Biochemist: One phenylalanine in a loop stands out at the chosen site on our target, a glyoxalase/fosfomycin resistance/dioxygenase domain-containing protein from Gordonia. The binder is a nanobody, and numbering simply runs along each chain.

Target sequence: MAHLNPYISFRTNARDAMEFYRETLGGKLVVTTFEDFPDMVPDPSERTLVMHAQLTTDDDLVLMASDTPSGMPYTAPTGISVSLTSPDADELRRVWTGLSDGGTVTIPFDRAPWGSLFGMFTDRFGIAWMIASDG

Starting nanobody: QVQLVESGGGLVQPGGSLRLSCAASFFKVEHIHMYWVRQAPGKGPEWLSHMEGLSDYTKYTDSVKGRFTISRDNAKNTLYLQMNSLKPDDTAVYYCVAQPIGYPEWEYWGQGTQVTVSS

Computed backbone of the complex, before any changes:
């Protein structure tokens, strides 16, 4: 069975971002650094960078991330949002409050003209989110 | 430094069984994609089985499906290959291979263990 999950590239702050997401979304966060595979990064000061981080929420949602060692090009993400939807409006308000803290709201989280709760923001790490009710 | 050590190979009669072990050091086997690969004389490598990191997902090539079982013991940091109903065509050197998630161009190979299936 195939899986499709967001995989977010960060310059150097993937650990901080993923810990921030876990504080709001809950679940288990596993972080592997280049310390386990030091030959992958020539600069020893970069071995604490995140090679792979994975947050699995209690509802089996999966978010993945990594840092970008200095020898690789990095461009911040544009034109993509992580969309989180749920029938549970109280959960969505809690998620909105947590994730948007320190970020920039682009569409306030309110009842949209089509009837659903909907909002958009860029979080404090530069990642775009959409939070919406399914019904 | 990453280290993979295979063991459990040997001489076995057709229809017999062997269990291969791959002891890993300096990383956790449950965090990394793990593979069993074999190479018979004069042939290219055959990727037999795969266990995904951070998952219980496993996959087998058709030639071993139903006969071989990949598993891991996280407490012992060891990957296993249970090989049943062995055939002479299974004769090969068997390697454990680790691949960091998201970095498919990086492969870490053990030294291999010889399996010989013969009367």
């Amino acid at each position: 069975m195939a899986h499709l999950n967001p995989y977010i590239s960060f310059r150097t702050n993937a650990r901080d971002a993923m810990e921030f997401y876990r504080e709001t979304l809950g679940g288990k966060l596993v972080v592997t650094t280049f310390e386990d595979f030091p030959d992958m990064v020539p600069d020893p000061s970069e071995r604490t960078l995140v090679m792979h981080a994975q947050l699995t929420t209690d509802d089996d949602l999966v978010l993945m991330a990594s840092d970008t060692p200095s020898g690789m090009p990095y461009t911040a993400p544009t034109g993509i949002s992580v969309s989180l939807t749920s029938p549970d409006a109280d959960e969505l308000r809690r998620v909105w409050t947590g994730l948007s803290d320190g970020g920039t709201v682009t569409i306030p989280f309110d009842r949209a003209p089509w009837g659903s709760l909907f909002g958009m923001f860029t979080d404090r790490f530069g990642i775009a989110w959409m939070i919406a009710s399914d019904g | 430094q990453v280290q993979l050590v295979e063991s459990g190979g040997g001489l076995v009669q057709p229809g017999g069984s062997l269990r291969l072990s791959c002891a890993a050091s300096f990383f956790k086997v449950e965090h990394i994609h793990m593979y069993w690969v074999r190479q018979a004389p004069g042939k290219g490598p055959e990727w037999l089985s795969h266990m995904e990191g951070l998952s219980d997902y496993t996959k087998y090539t058709d030639s071993v499906k139903g006969r071989f079982t990949i598993s891991r013991d996280n407490a012992k940091n060891t990957l296993y290959l249970q090989m049943n109903s062995l055939k002479p065509d299974d004769t090969a050197v068997y390697y454990c291979v680790a691949q960091p998630i998201g970095y498919p161009e990086w492969e870490y190979w053990g030294q291999g263990t010889q399996v010989t299936v013969s009367s």

What surrounds that phenylalanine?

Structural biologist: It is the target's Phe37, an apolar ring beside the acidic residues Glu35, Asp36 and Asp39. Nearby, Met40 and Met51 add greasy surface, while Val30, His52 and Gln54 lie on strands. The nanobody reaches Phe37 with Val2 from its framework, Phe27 and Ile32 from CDR1, and Pro100 and Tyr108 from CDR3. No measurements inform what follows: the structures and the effects on binding are all computational predictions.

Biochemist: The starting design is the current lead, then. The first candidate carries arginine in place of Phe26, in CDR1. The old side chain makes only marginal contact with the target's Asp36. What does the substitution do?

Structural biologist: It is predicted to impair binding, so the lead stays. Arg26 lies near both Glu35 and Asp36, but only loosely. Opposite charge looks attractive here, yet it probably counts for little without a firm contact.

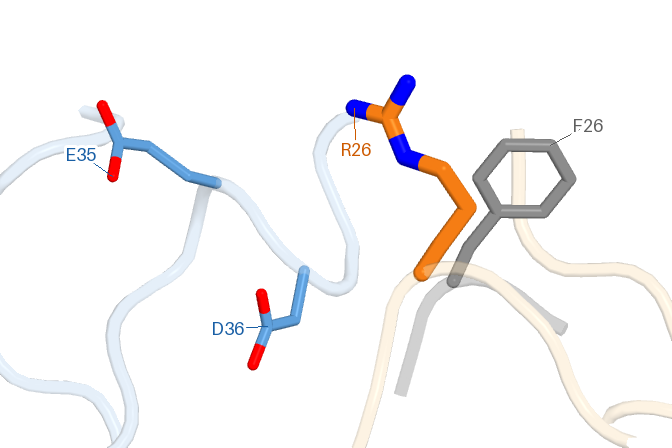
Arginine in place of Phe26, near target residues Glu35 and Asp36, with the old side chain in gray, the new one in orange and the target's residues in blue. In every panel, a dashed line is a polar contact in that particular model; the text counts only contacts that most of the models share.

Biochemist: Next, leucine in place of Ile101, in CDR3. The isoleucine packs against the target's His52.

Structural biologist: Predicted binding is far weaker, and the lead is unchanged. The model finds no reliable placement for this candidate, so there are no new contacts to read. Leucine is as apolar as isoleucine and about the same size, so the difference in shape may matter, but the contacts cannot show why.

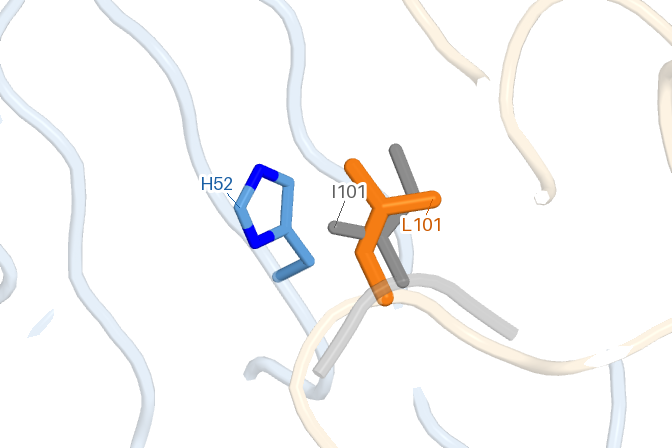
Leucine in place of Ile101, with the target's His52.

Biochemist: Now asparagine in place of Tyr103, also in CDR3. The tyrosine packs on the target's Phe34, Met40 and Met51, and its side chain hydrogen-bonds to the backbone of Met51.

Structural biologist: This candidate is also predicted to bind far more weakly, and it is set aside. Again the modelled complex is too uncertain to supply contacts. A likely reason is that asparagine, small and polar, cannot replace the aromatic surface that tyrosine offers to two methionines and a phenylalanine.

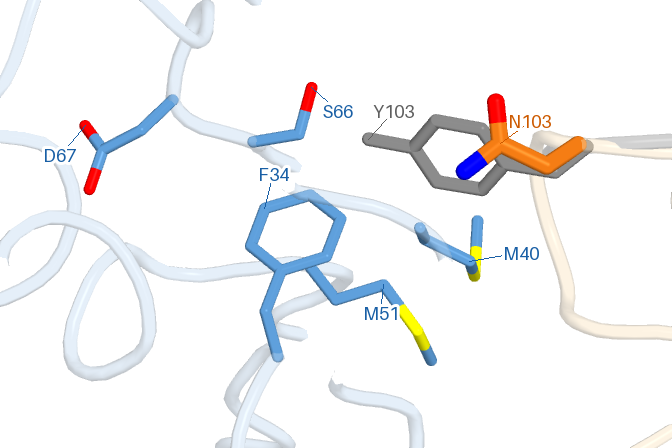
Asparagine in place of Tyr103, laid onto the earlier design's pose, with target residues Phe34, Met40 and Met51.

Biochemist: Back in CDR1, consider leucine in place of Phe27, which packs against the target's Asp36 and Phe37.

Structural biologist: The substitution is predicted to impair binding severely, so the lead holds. Leu27 still packs on Phe37 but no longer on Asp36. Leucine is apolar but lacks a ring, which suggests that aromatic surface is useful here.

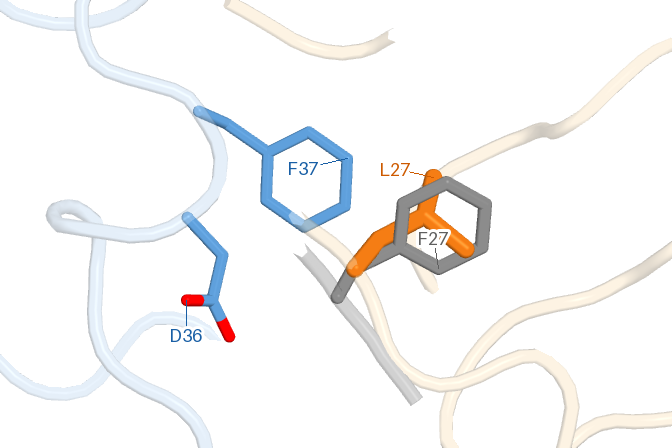
Leucine in place of Phe27, with target residues Asp36 and Phe37.

Biochemist: Position 101 again, this time with glutamine in place of Ile101. The lead's isoleucine rests on the target's His52.

Structural biologist: Predicted binding is essentially unchanged, and the lead is kept. Gln101 packs on His52, forms a hydrogen bond with it and also reaches Met64. The new polar contact may roughly offset the loss of apolar character.

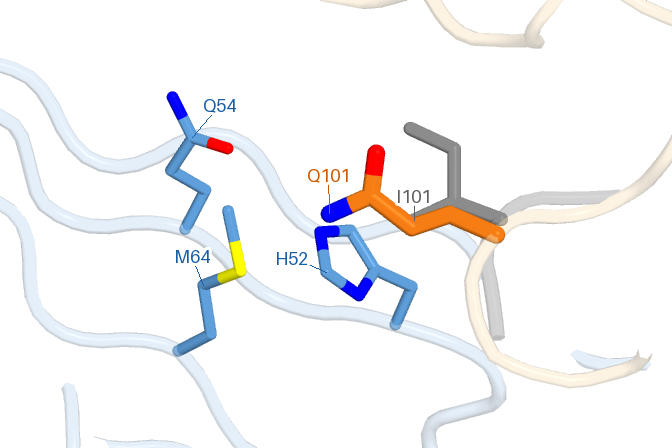
Glutamine in place of Ile101, with target residues His52, Gln54 and Met64.

Biochemist: In CDR2, what about phenylalanine in place of Leu54? The leucine packs on the target's Val30 and Gln54.

Structural biologist: Predicted binding is much weaker, and the candidate is dropped. Phe54 keeps both contacts and adds His52, while Tyr103 picks up Met72. Against that, Phe27 loses Asp36. More contact at position 54 clearly does not mean a better prediction; the larger ring may fit at a cost to the rest of the interface.

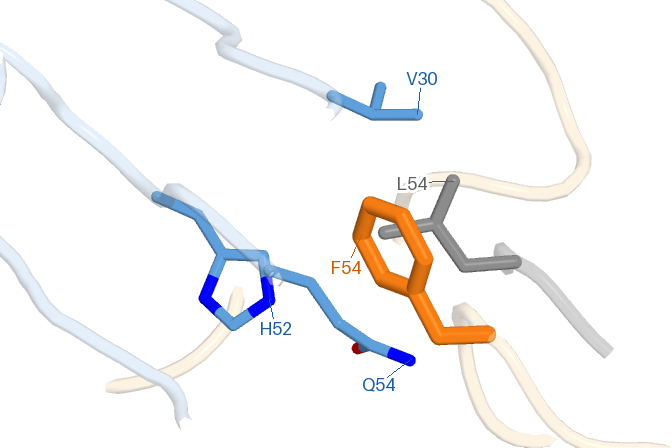
Phenylalanine in place of Leu54, with target residues Val30, His52 and Gln54.

Biochemist: Then asparagine in place of Tyr108, in CDR3. The tyrosine packs on the target's Phe37 and Asp39 and hydrogen-bonds to Asp39.

Structural biologist: Predicted binding is stronger, so this candidate becomes the current lead. Asn108 itself has just a faint contact with Phe37, and the link to Asp39 is gone. Elsewhere, the side chain of framework residue Gln3 gains a hydrogen bond to the backbone of Asp36, and His31 now packs on Thr32, though Val2 leaves Phe37. The smaller side chain may allow this rearrangement, but the local contacts alone would not have foretold the gain.

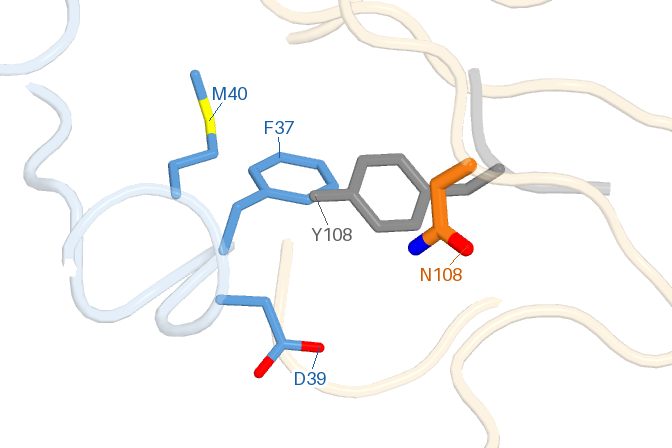
Asparagine in place of Tyr108, with target residues Phe37, Asp39 and Met40.

Biochemist: With Asn108 in the lead, we return to CDR2: asparagine in place of Leu54, which still packs on the target's Val30 and Gln54.

Structural biologist: The substitution is predicted to impair binding, and the lead stays. Asn54 keeps Gln54, packing on it and hydrogen-bonding to it through its own backbone, but loses Val30. His31 also lets go of Thr32. A polar side chain is probably a poor partner for apolar Val30.

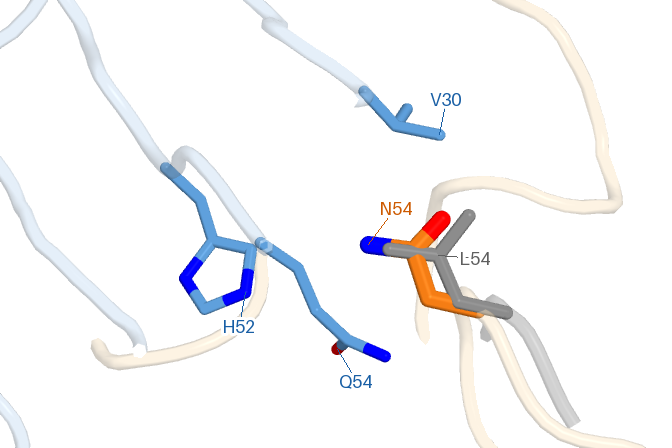
Asparagine in place of Leu54, with target residues Val30, His52 and Gln54.

Biochemist: Position 26 once more, now with asparagine in place of Phe26. In the lead, that phenylalanine still just grazes the target's Asp36.

Structural biologist: Predicted binding is stronger, and this candidate takes over as the current lead, carrying both Asn26 and Asn108. The Asn26 side chain hydrogen-bonds to the backbone of Glu35 and Asp36, and Asn108 now packs on Phe37. A compact polar side chain seems able to use the exposed backbone where phenylalanine could not.

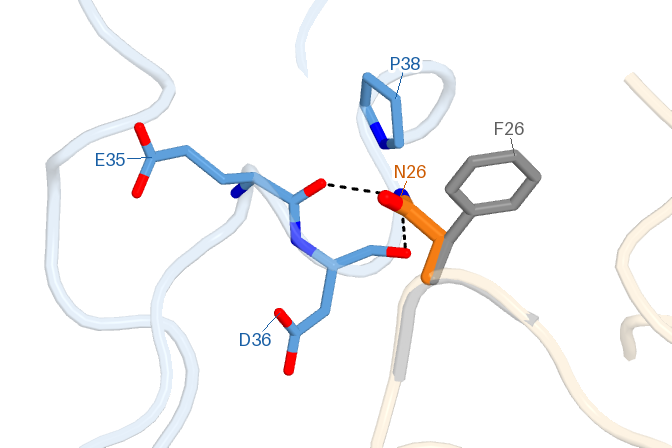
Asparagine in place of Phe26, with target residues Glu35, Asp36 and Pro38.

Biochemist: In CDR3, try lysine in place of Trp106. The tryptophan packs on the target's Asp39 and Met40.

Structural biologist: Predicted binding is far weaker, so the lead remains. Lys106 keeps Met40 but not Asp39, despite its opposite charge. Val2 gains Phe37, whereas Gln3 loses both its packing there and its hydrogen bond to Asp36, and Asn26 loses the one to Glu35. Losing the broad aromatic surface of tryptophan probably outweighs any benefit from charge.

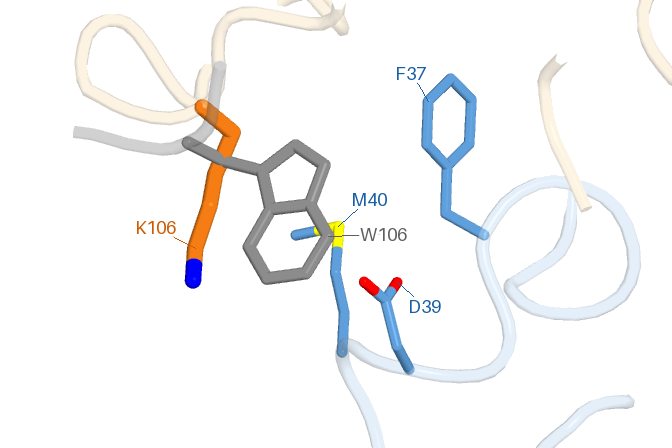
Lysine in place of Trp106, with target residues Phe37, Asp39 and Met40.

Biochemist: Next is histidine in place of Asn26, whose side chain hydrogen-bonds to the backbone of the target's Glu35 and Asp36.

Structural biologist: This is predicted to impair binding, and Asn26 is retained. His26 has only a slight contact with Asp36, both hydrogen bonds disappear, and Asn108 no longer packs on Phe37. Histidine is polar too, but its bulkier ring may be less suited to those backbone contacts.

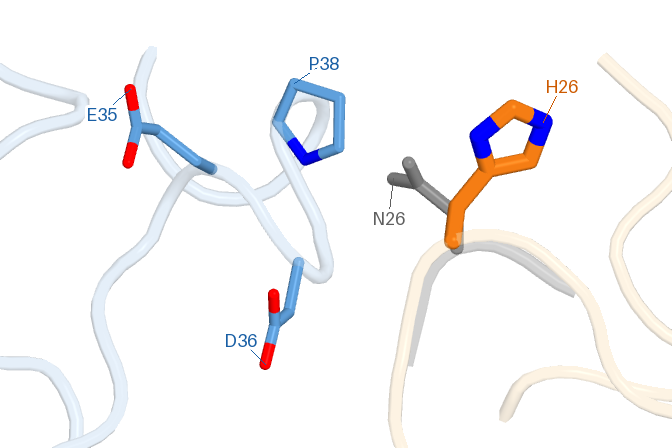
Histidine in place of Asn26, with target residues Glu35, Asp36 and Pro38.

Biochemist: Now leucine in place of Tyr103. The tyrosine still packs on the target's Phe34, Met40 and Met51 and hydrogen-bonds to the backbone of Met51.

Structural biologist: Predicted binding is weaker, and the lead is unchanged. Leu103 holds on to both methionines but loses Phe34 and the hydrogen bond, and Trp106 loses Asp39. Leucine supplies apolar surface but has neither a ring nor a hydroxyl, which plausibly accounts for the drop.

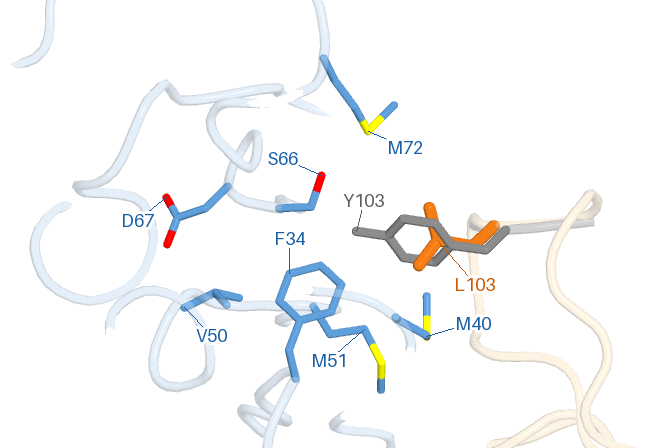
Leucine in place of Tyr103, with target residues Phe34, Met40, Met51 and Met72 among those drawn.

Biochemist: Leucine in place of Trp106 tests the other CDR3 aromatic, which packs on the target's Asp39 and Met40.

Structural biologist: Predicted binding falls sharply, and the lead stays. The model gives no dependable pose, so new contacts cannot be assigned. Leucine is apolar but much smaller and not aromatic, so lost surface is a reasonable suspect.

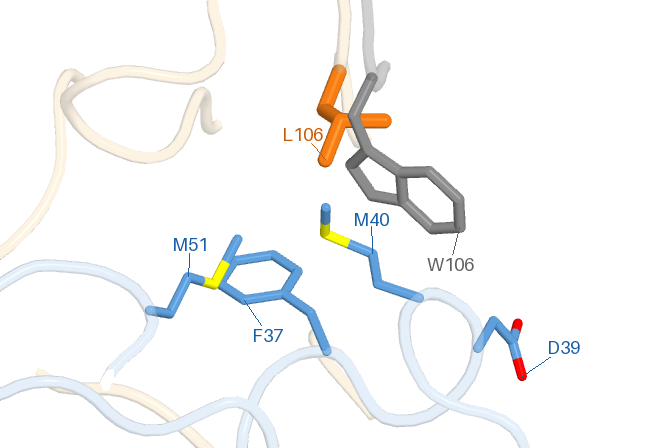
Leucine in place of Trp106, with target residues Phe37, Asp39, Met40 and Met51.

Biochemist: What about valine in place of Ile101, the residue resting on the target's His52?

Structural biologist: The substitution is predicted to impair binding greatly, so isoleucine remains. Val101 still packs on His52. Farther away, Val2 gains Phe37, but Gln3 loses Phe37 and its hydrogen bond to Asp36, and Asn108 loses Phe37. Valine's smaller apolar surface may contribute, although the contact at His52 does not explain so large an effect.

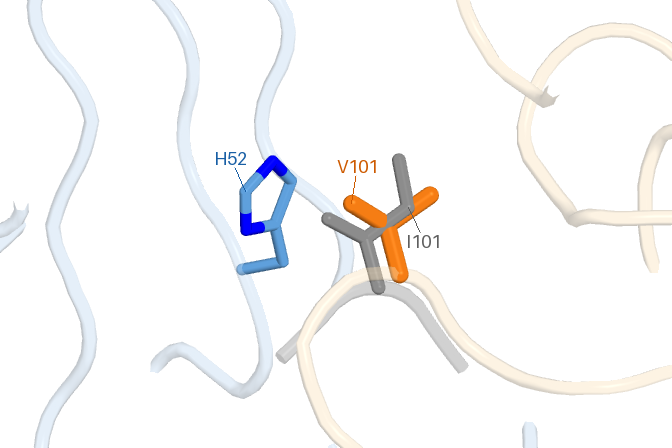
Valine in place of Ile101, with the target's His52.

Biochemist: And isoleucine in place of Phe27, which packs on the target's Asp36 and Phe37?

Structural biologist: Predicted binding is again far weaker, and the lead is kept. Ile27 retains Asp36 but loses Phe37. Gln1 gains Pro38 and Val2 gains Phe37, while Gln3 loses its contacts with Asp36 and Phe37, and Asn26 loses its hydrogen bond to Glu35. The missing aromatic ring is the likeliest cause.

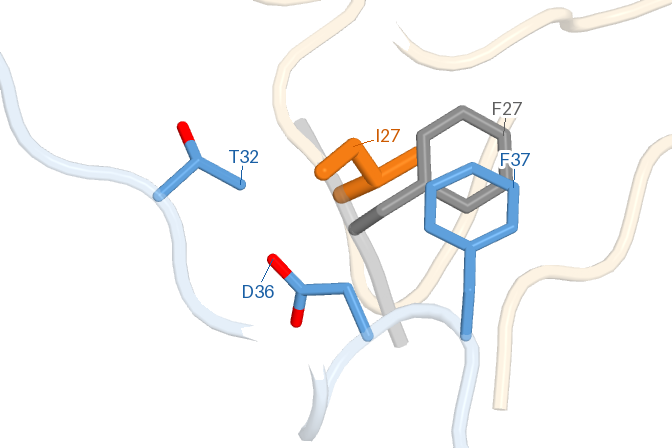
Isoleucine in place of Phe27, with target residues Thr32, Asp36 and Phe37.

Biochemist: Which design stands at the end?

Structural biologist: The one with Asn26 and Asn108. Its predicted binding is far stronger than the starting design's, and its modelled interface is confident.

Final nanobody: QVQLVESGGGLVQPGGSLRLSCAASNFKVEHIHMYWVRQAPGKGPEWLSHMEGLSDYTKYTDSVKGRFTISRDNAKNTLYLQMNSLKPDDTAVYYCVAQPIGYPEWENWGQGTQVTVSS

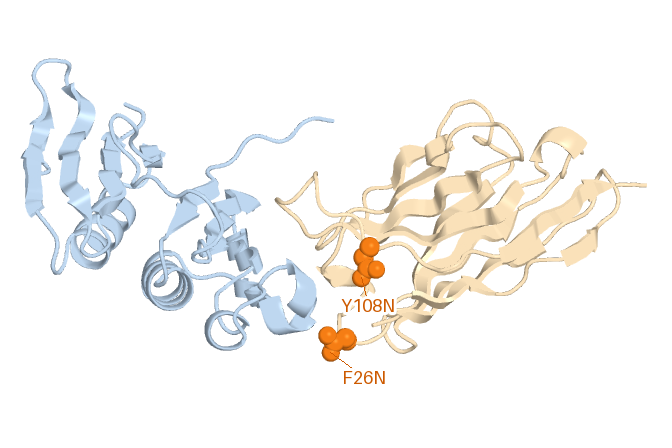
The whole final complex, with the target in pale blue, the binder in pale orange and the side chains that differ from the start as orange spheres.

Biochemist: So what does this target want from a binder?

Structural biologist: The predictions favor aromatic side chains at three binder positions. Phe27 covers Asp36 and Phe37, Tyr103 covers Phe34, Met40 and Met51, and Trp106 covers Asp39 and Met40. Every replacement tried there lacks an aromatic ring, and every one is predicted to be worse.

Biochemist: And the aliphatic positions?

Structural biologist: At position 54, leucine is favored beside Val30 and Gln54; both a larger ring and a polar asparagine do worse. Position 101, facing His52, is less easily explained. Isoleucine and glutamine come out about equal, while leucine and valine fall far behind, so being apolar is not enough.

Biochemist: Where does polarity help?

Structural biologist: At position 26, asparagine is favored for its hydrogen bonds to the backbone of Glu35 and Asp36. It was tested only with Asn108 already present, whereas arginine was tested beside Tyr108, so that comparison is indirect. At position 108, asparagine beats tyrosine, but no other residue was tried, and the reason remains uncertain.

Biochemist: What should a designer avoid?

Structural biologist: Relying on positive charge just because the site is acidic: neither Arg26 nor Lys106 is predicted to help. It is also unwise to judge a substitution by its own contacts alone, since Phe54 gains one and does worse, while Asn108 gives some up and does better.